What a Minibinder Needs to Grip Acidilobus Riboflavin Kinase

A phenylalanine near the very start of the target chain sets this site apart, meeting both a loop and a strand of the binder. The target is riboflavin kinase from Acidilobus, and the binder is a 67-residue miniprotein.

Target sequence: MFQGTLKIIETFPLYCDEKLKVDIKAKVFSGLGEGEFFVNLYAKNIRKALGFSPFPGTLNLKVEEPYVSALATALNRADPIMIDPPLVPGMRLGRVLAYPALLNYTIKVFIVRPEITVYKNDVIELVAEIKLRDLLNLTDGSEVTVTIEVPE

Starting binder: DEALEKLKEDLRKNPRIPEELKRRVVRFAERVIAEDGGIRRVLPVDTEKAAIFYIASPKRNFTVIVQ

Backbone model:
Amino acid sequence: MFQGTLKIIETFPLYCDEKLKVDIKAKVFSGLGEGEFFVNLYAKNIRKALGFSPFPGTLNLKVEEPYVSALATALNRADPIMIDPPLVPGMRLGRVLAYPALLNYTIKVFIVRPEITVYKNDVIELVAEIKLRDLLNLTDGSEVTVTIEVPE
Amino acid sequence: DEALEKLKEDLRKNPRIPEELKRRVVRFAERVIAEDGGIRRVLPVDTEKAAIFYIASPKRNFTVIVQ
Repeated sequence: MFQGTLKIIETFPLYCDEKLKVDIKAKVFSGLGEGEFFVNLYAKNIRKALGFSPFPGTLNLKVEEPYVSALATALNRADPIMIDPPLVPGMRLGRVLAYPALLNYTIKVFIVRPEITVYKNDVIELVAEIKLRDLLNLTDGSEVTVTIEVPE
Repeated sequence: DEALEKLKEDLRKNPRIPEELKRRVVRFAERVIAEDGGIRRVLPVDTEKAAIFYIASPKRNFTVIVQ
């Protein structure tokens, strides 16, 4: 039985869009450099697929508890862009799915995930053309909102 | 109208939501219909710690959280 708390949050609208939007709250955290490594490896294929040269790194977000299932629901219904792996001798690299999203209701970003995801239902990794931490003055623990459109 | 009935059914099917809060969510949805001209879509997300309803009107999007 729920405790009986009701919260209603209005998403700031971009007026010309009536599509359903799923808002996910999350907090910034630091990885171990794996995002920079990934983006540098995939940069040419990111440019081919998404149309920009990415900042060499990801913004890593830990999804807050009630939104973990909302993230899964939204991504299962979205139409991702496929990013092919680069050809790198000695490495076995897979396809990456890129999902358009908005960070803090305004900044266009892409959620990236390996096509075969075995590890993190509650983590969002964002790719963008610019360094999002600097643009938005984010530090570890900063709360952000990621918005995903659900088609149909 | 169709989306409102779906919301009512989604609320009815969830025994974890107190009846008073179900009524408050319906009243909120009715206000959105009056102010915005309708509700286009409702997406329920039921989790261990919350029931979330993502609601789109012609003008706005809402996140409704029951915990």

The binder's third strand pairs, backbone to backbone, with the target stretch from Q3 to T11, while its second helix lies against target G4, L6 and I8. Its first two strands cover target L20 and the helical surface from P66 to R77. Every structure and binding outcome here comes from computation rather than measurement.

1. What happens to affinity when L to V at position 43 is introduced into the binder? Predicted affinity falls. In the first strand, L43 rests against target L20, T73 and R77. The variant cannot be placed reliably, but valine may be too short to span those residues.

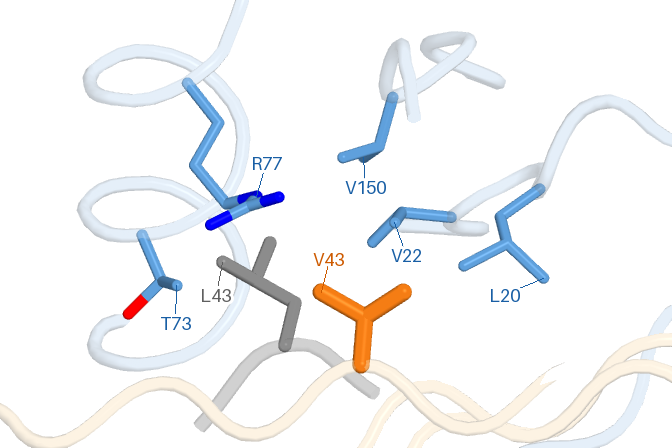
L to V at position 43, with the old side chain gray, the new one orange, and target L20, T73 and R77 blue. Dashes in these pictures mark polar contacts in a single prediction; the text follows the consensus of the predictions, so the two can differ.

2. Is binding better after I to F at position 52, or not? It is predicted to be worse. I52, in the second strand, touches target P66. There is no trustworthy model of the new complex, though a broad, rigid ring may fit poorly against the target helix.

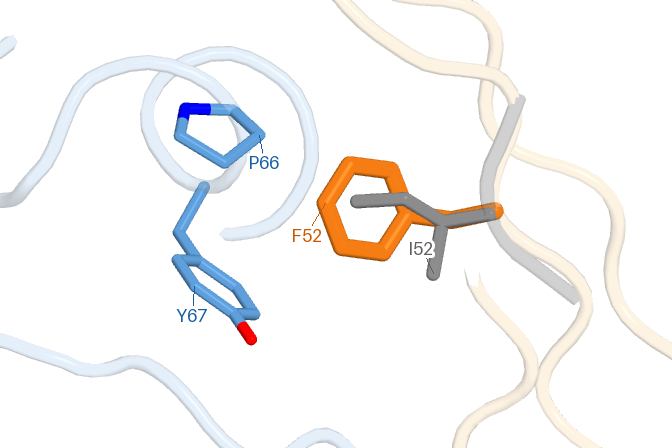
I to F at position 52, overlaid on the earlier pose beside target P66 and Y67.

3. How does binding compare with the running best after R to M at position 60? It is predicted to be about the same, and the replacement is not kept. This loop arginine forms a salt bridge with target E10. Methionine still touches E10 without the charge, suggesting that the bridge is dispensable here.

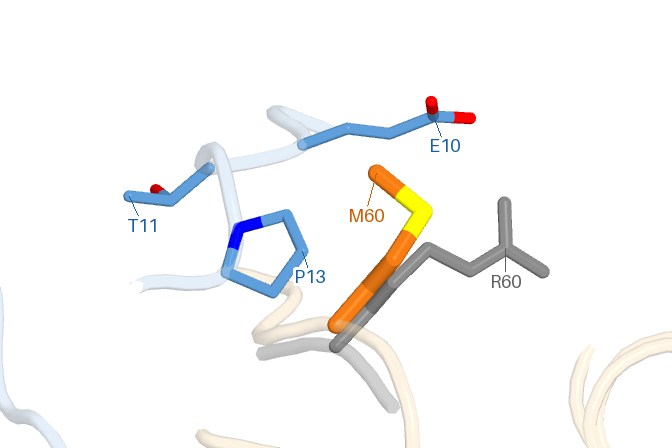
R to M at position 60, near target E10, T11 and P13.

4. Does Y to M at position 54 strengthen or weaken the complex? It weakens the modelled complex. From the second strand, Y54 contacts target V22, D23 and A70 and hydrogen-bonds to the D23 backbone. Methionine's placement is uncertain, but it has neither the ring nor the hydroxyl, and either could matter.

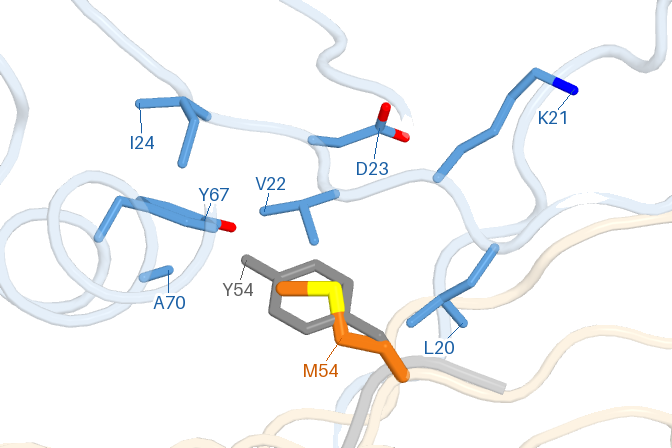
Y to M at position 54, overlaid on the earlier pose among target V22, D23 and A70.

5. With T to S at position 47, does the binder become less sticky? No, it is predicted to be far stickier, and this becomes the running best. In the first strand, T47 presses against target S69, whereas serine only grazes target F2, P66 and S69. Elsewhere, binder R60 gains contact with target F12, and binder V66 with target F2. Removing a methyl group may let the whole binder settle better.

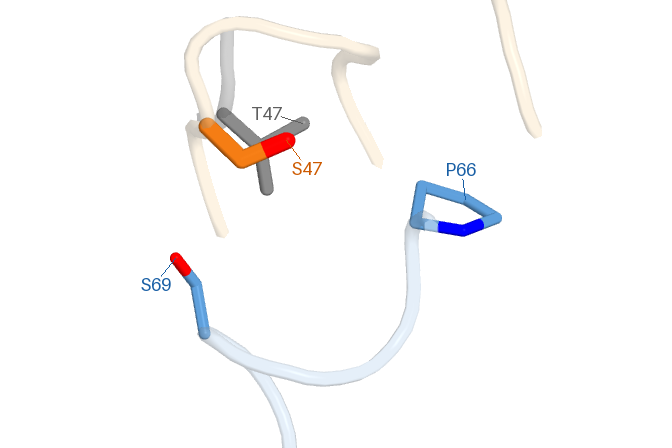
T to S at position 47, beside target P66 and S69.

6. Does Q to Y at position 67 outperform the running best? No, it underperforms in the prediction. The binder's last residue makes backbone hydrogen bonds with target Q3, G4 and T5. Tyrosine adds packing against T5 but loses the Q3 bond, and binder R40 loses its salt bridge to target E18. The ring may disturb the end of the strand pairing.

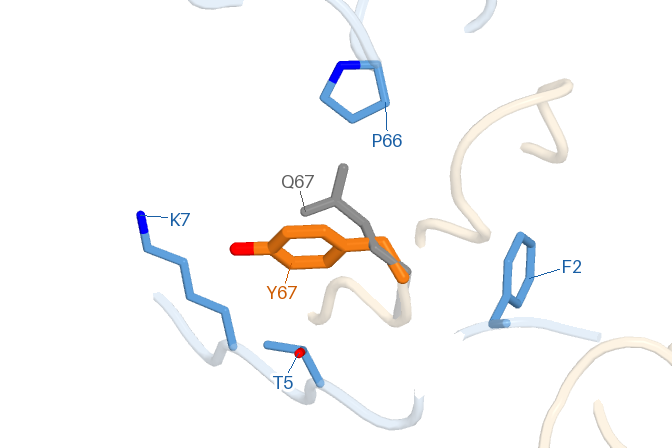
Q to Y at position 67, near target F2, T5 and K7.

7. What happens to affinity with N to D at position 61? Computed affinity falls sharply. In the third strand, N61 pairs with the backbone of target T11 and touches target K21. An acid beside lysine sounds attractive, yet no dependable structure emerges. Perhaps the charge is costly to shield from water, or the amide's hydrogen-bond donor is missed.

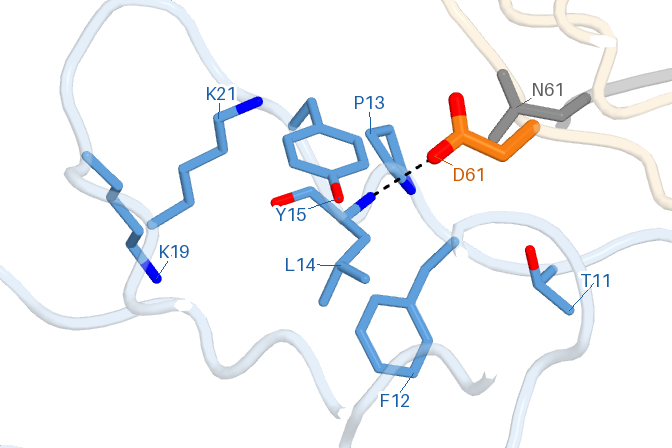
N to D at position 61, with target T11, K19 and K21.

8. Is binding better after R to I at position 16? No, it is predicted to be much worse. This loop arginine lies against target F2, and their backbones share a hydrogen bond. The variant's position is unresolved, but isoleucine branches close to the backbone and might distort that loop.

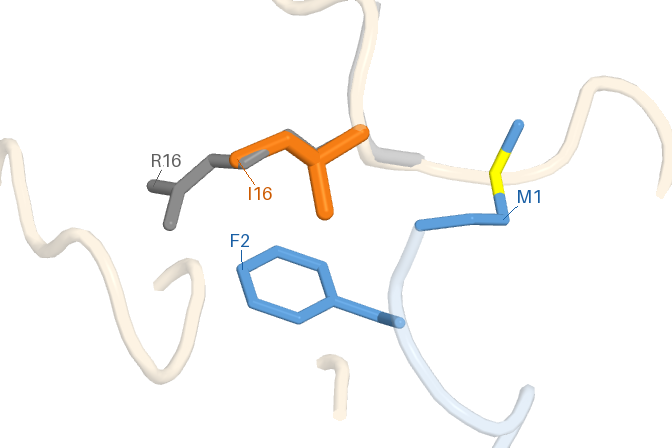
R to I at position 16, overlaid on the earlier pose by target M1 and F2.

9. How does T to I at position 63 compare with the running best? It is expected to bind far more weakly. T63 pairs with the backbone of target I9, midway along the third strand. Isoleucine usually suits strands, so the lost hydroxyl or added bulk may be responsible, though no reliable model shows which.

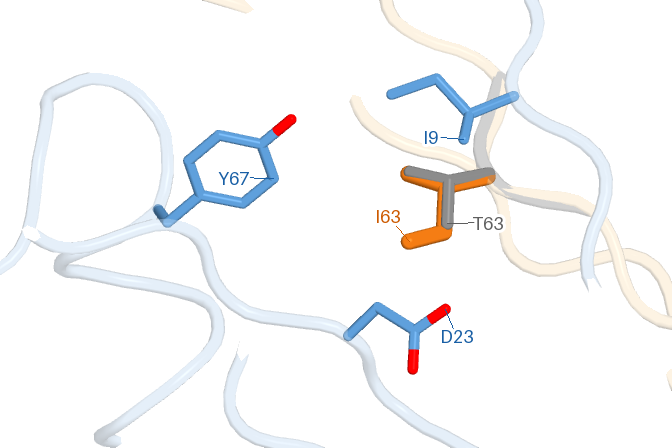
T to I at position 63, overlaid on the earlier pose near target I9, D23 and Y67.

10. Does V to Q at position 64 strengthen or weaken the complex? It greatly weakens it in the calculation. Both residues contact target I8 from the third strand, but a polar amide is probably a poor partner for that hydrocarbon side chain. Elsewhere, binder Q67 gains a backbone hydrogen bond to target T5, while binder I52 loses touch with target Y67.

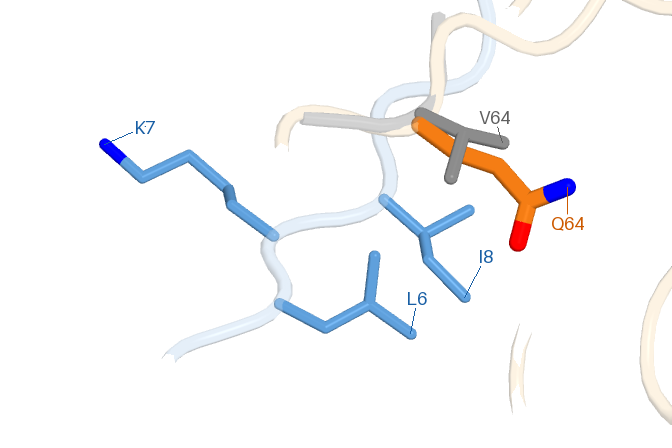
V to Q at position 64, with the old binder overlaid on the new pose along target L6, K7 and I8.

11. With P to G at position 18, does the binder become less sticky? Yes, much less, the prediction says. The loop proline rests on target M1, while glycine instead forms a backbone hydrogen bond with target F2. Neighboring contacts shift, and binder R40 loses its bridge to target E18. Proline's rigidity may be worth more than the new bond.

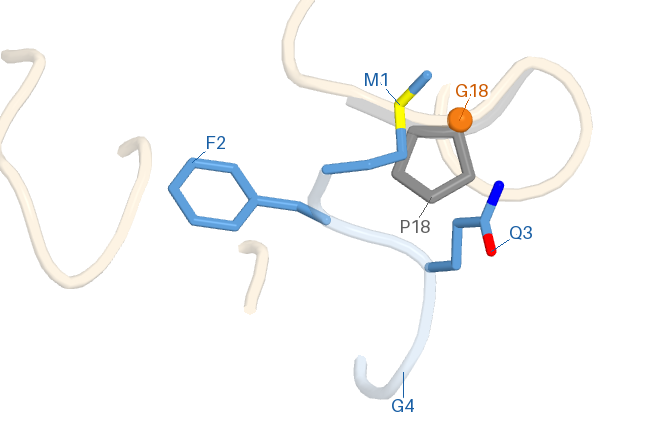
P to G at position 18, beside target M1, F2, Q3 and G4.

12. Does R to K at position 41 outperform the running best? No, its predicted binding is weaker. Both side chains touch target L20 from the first strand and sit near the like charge of target R77. Lysine, however, lacks arginine's hydrogen bond to the target P151 backbone and its salt bridge with target E152. Arginine's longer reach and forked tip may account for the difference.

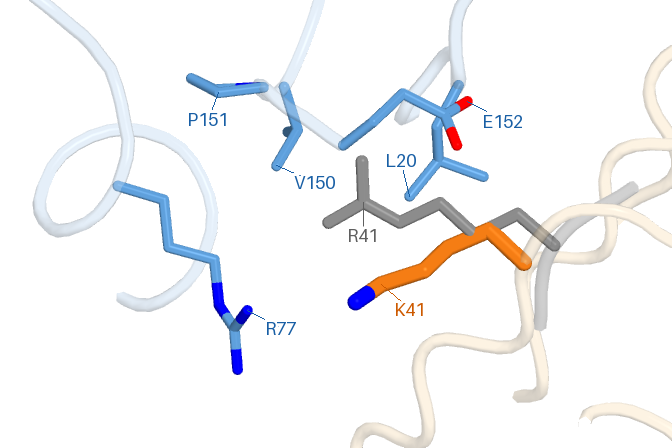
R to K at position 41, among target L20, R77, P151 and E152.

13. What happens to affinity with L to T at position 21? Predicted affinity rises, and the replacement joins S47 in the running best. In the second helix, leucine contacts target G4. Threonine keeps that contact and adds a hydrogen bond to the G4 backbone, while binder P18 gains contact with target F2 and G4. Glycine leaves its backbone accessible, which plausibly suits a small polar partner.

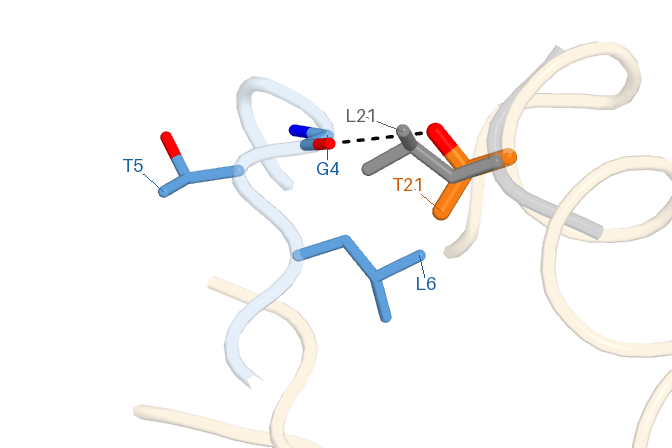
L to T at position 21, near target G4, T5 and L6.

14. Is binding better after K to M at position 59, or not? It is computed to be worse. Either loop residue merely brushes target F12 and P13, and binder N61 even gains a hydrogen bond to the target K21 backbone. The contacts do not explain this result.

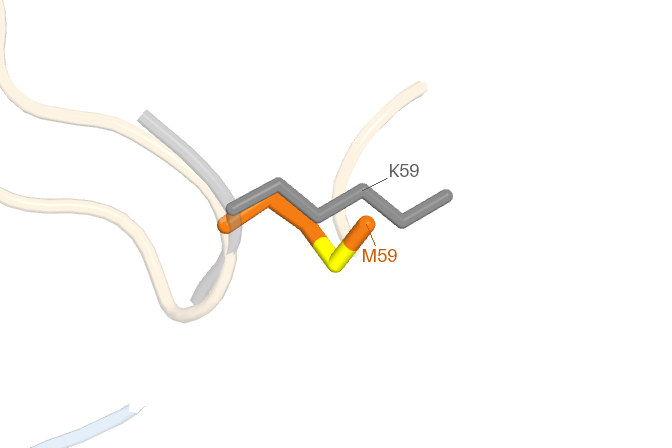
K to M at position 59, with no target residue close enough to be drawn.

15. How does V to M at position 45 compare with the running best? It is predicted to bind far more weakly. From the first strand, V45 nestles against target S69, A70 and T73. The variant has no convincing placement, and a longer side chain may simply lack room against that helix.

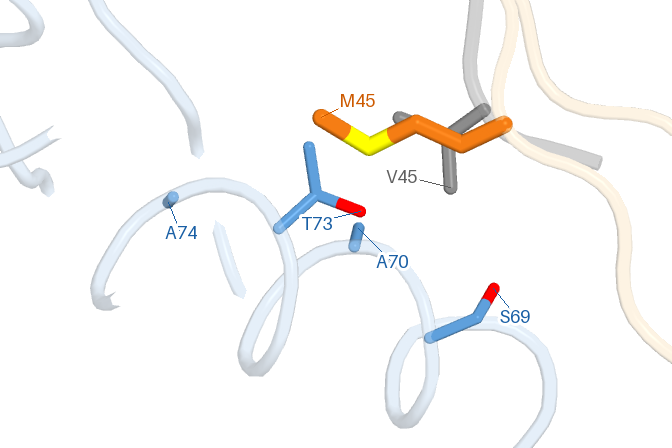
V to M at position 45, facing target S69, A70 and T73.

16. Does I to M at position 52 strengthen or weaken the complex? It strengthens the modelled complex and is carried into the running best. Both residues contact target P66 and Y67, and binder I17 loses contact with target F2, so the contacts leave the gain unexplained. Flexible, unbranched methionine may follow this surface better than isoleucine or the phenylalanine of trial 2.

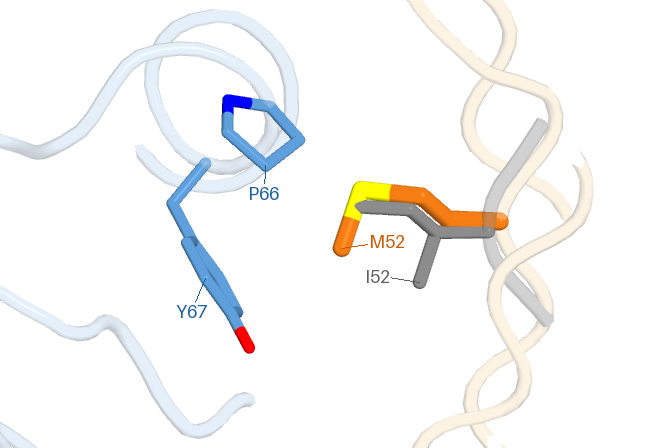
I to M at position 52, beside target P66 and Y67.

17. With R to Y at position 60, does the binder become less sticky? Yes, it is predicted to be far less sticky. Arginine forms a salt bridge with target E10 and touches target F12, while tyrosine touches both without the bridge. Methionine gave up that bridge harmlessly in the starting design, so the ring's bulk, or the binder's changed fit since then, may matter too.

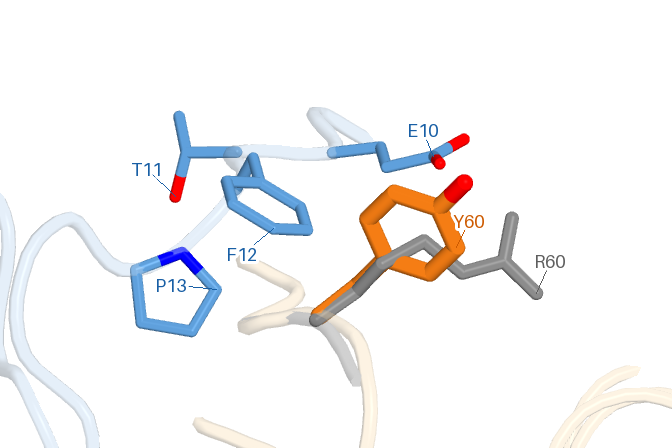
R to Y at position 60, near target E10, F12 and P13.

The best design overall comes from trial 16 and carries T to S at position 47, L to T at position 21 and I to M at position 52. It is predicted to bind far better than the start, with a confidently modelled interface.

Final binder: DEALEKLKEDLRKNPRIPEETKRRVVRFAERVIAEDGGIRRVLPVDSEKAAMFYIASPKRNFTVIVQ

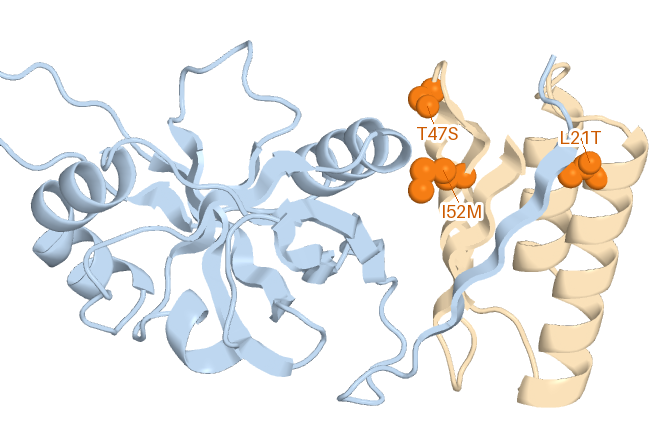
The final complex, with the target pale blue, the binder pale orange, and the changed side chains T21, S47 and M52 as orange spheres.

So what does this target want? The predictions favor a binder strand paired along target Q3 to T11, with neutral, polar N61, T63 and Q67, and hydrophobic V64 facing target I8. Around target F2 and G4, they favor the binder's long R16, rigid P18 and small, hydrogen-bonding T21.

Across the target helix and nearby L20, the preferred binder residues are graded in size: tiny S47, compact V45, longer L43, flexible M52 and aromatic Y54. Arginine is favored over lysine at binder position 41, although its bonds to the target's tail are absent from the final model.

The predictions argue against rings at binder positions 52, 60 and 67, extra length at 45, a shorter side chain at 43, an acid at 61, glycine at 18 and methionine at 54 or 59. Above all, they seem to favor fit, since a new hydrogen bond can accompany a loss and a lighter touch can accompany a large gain.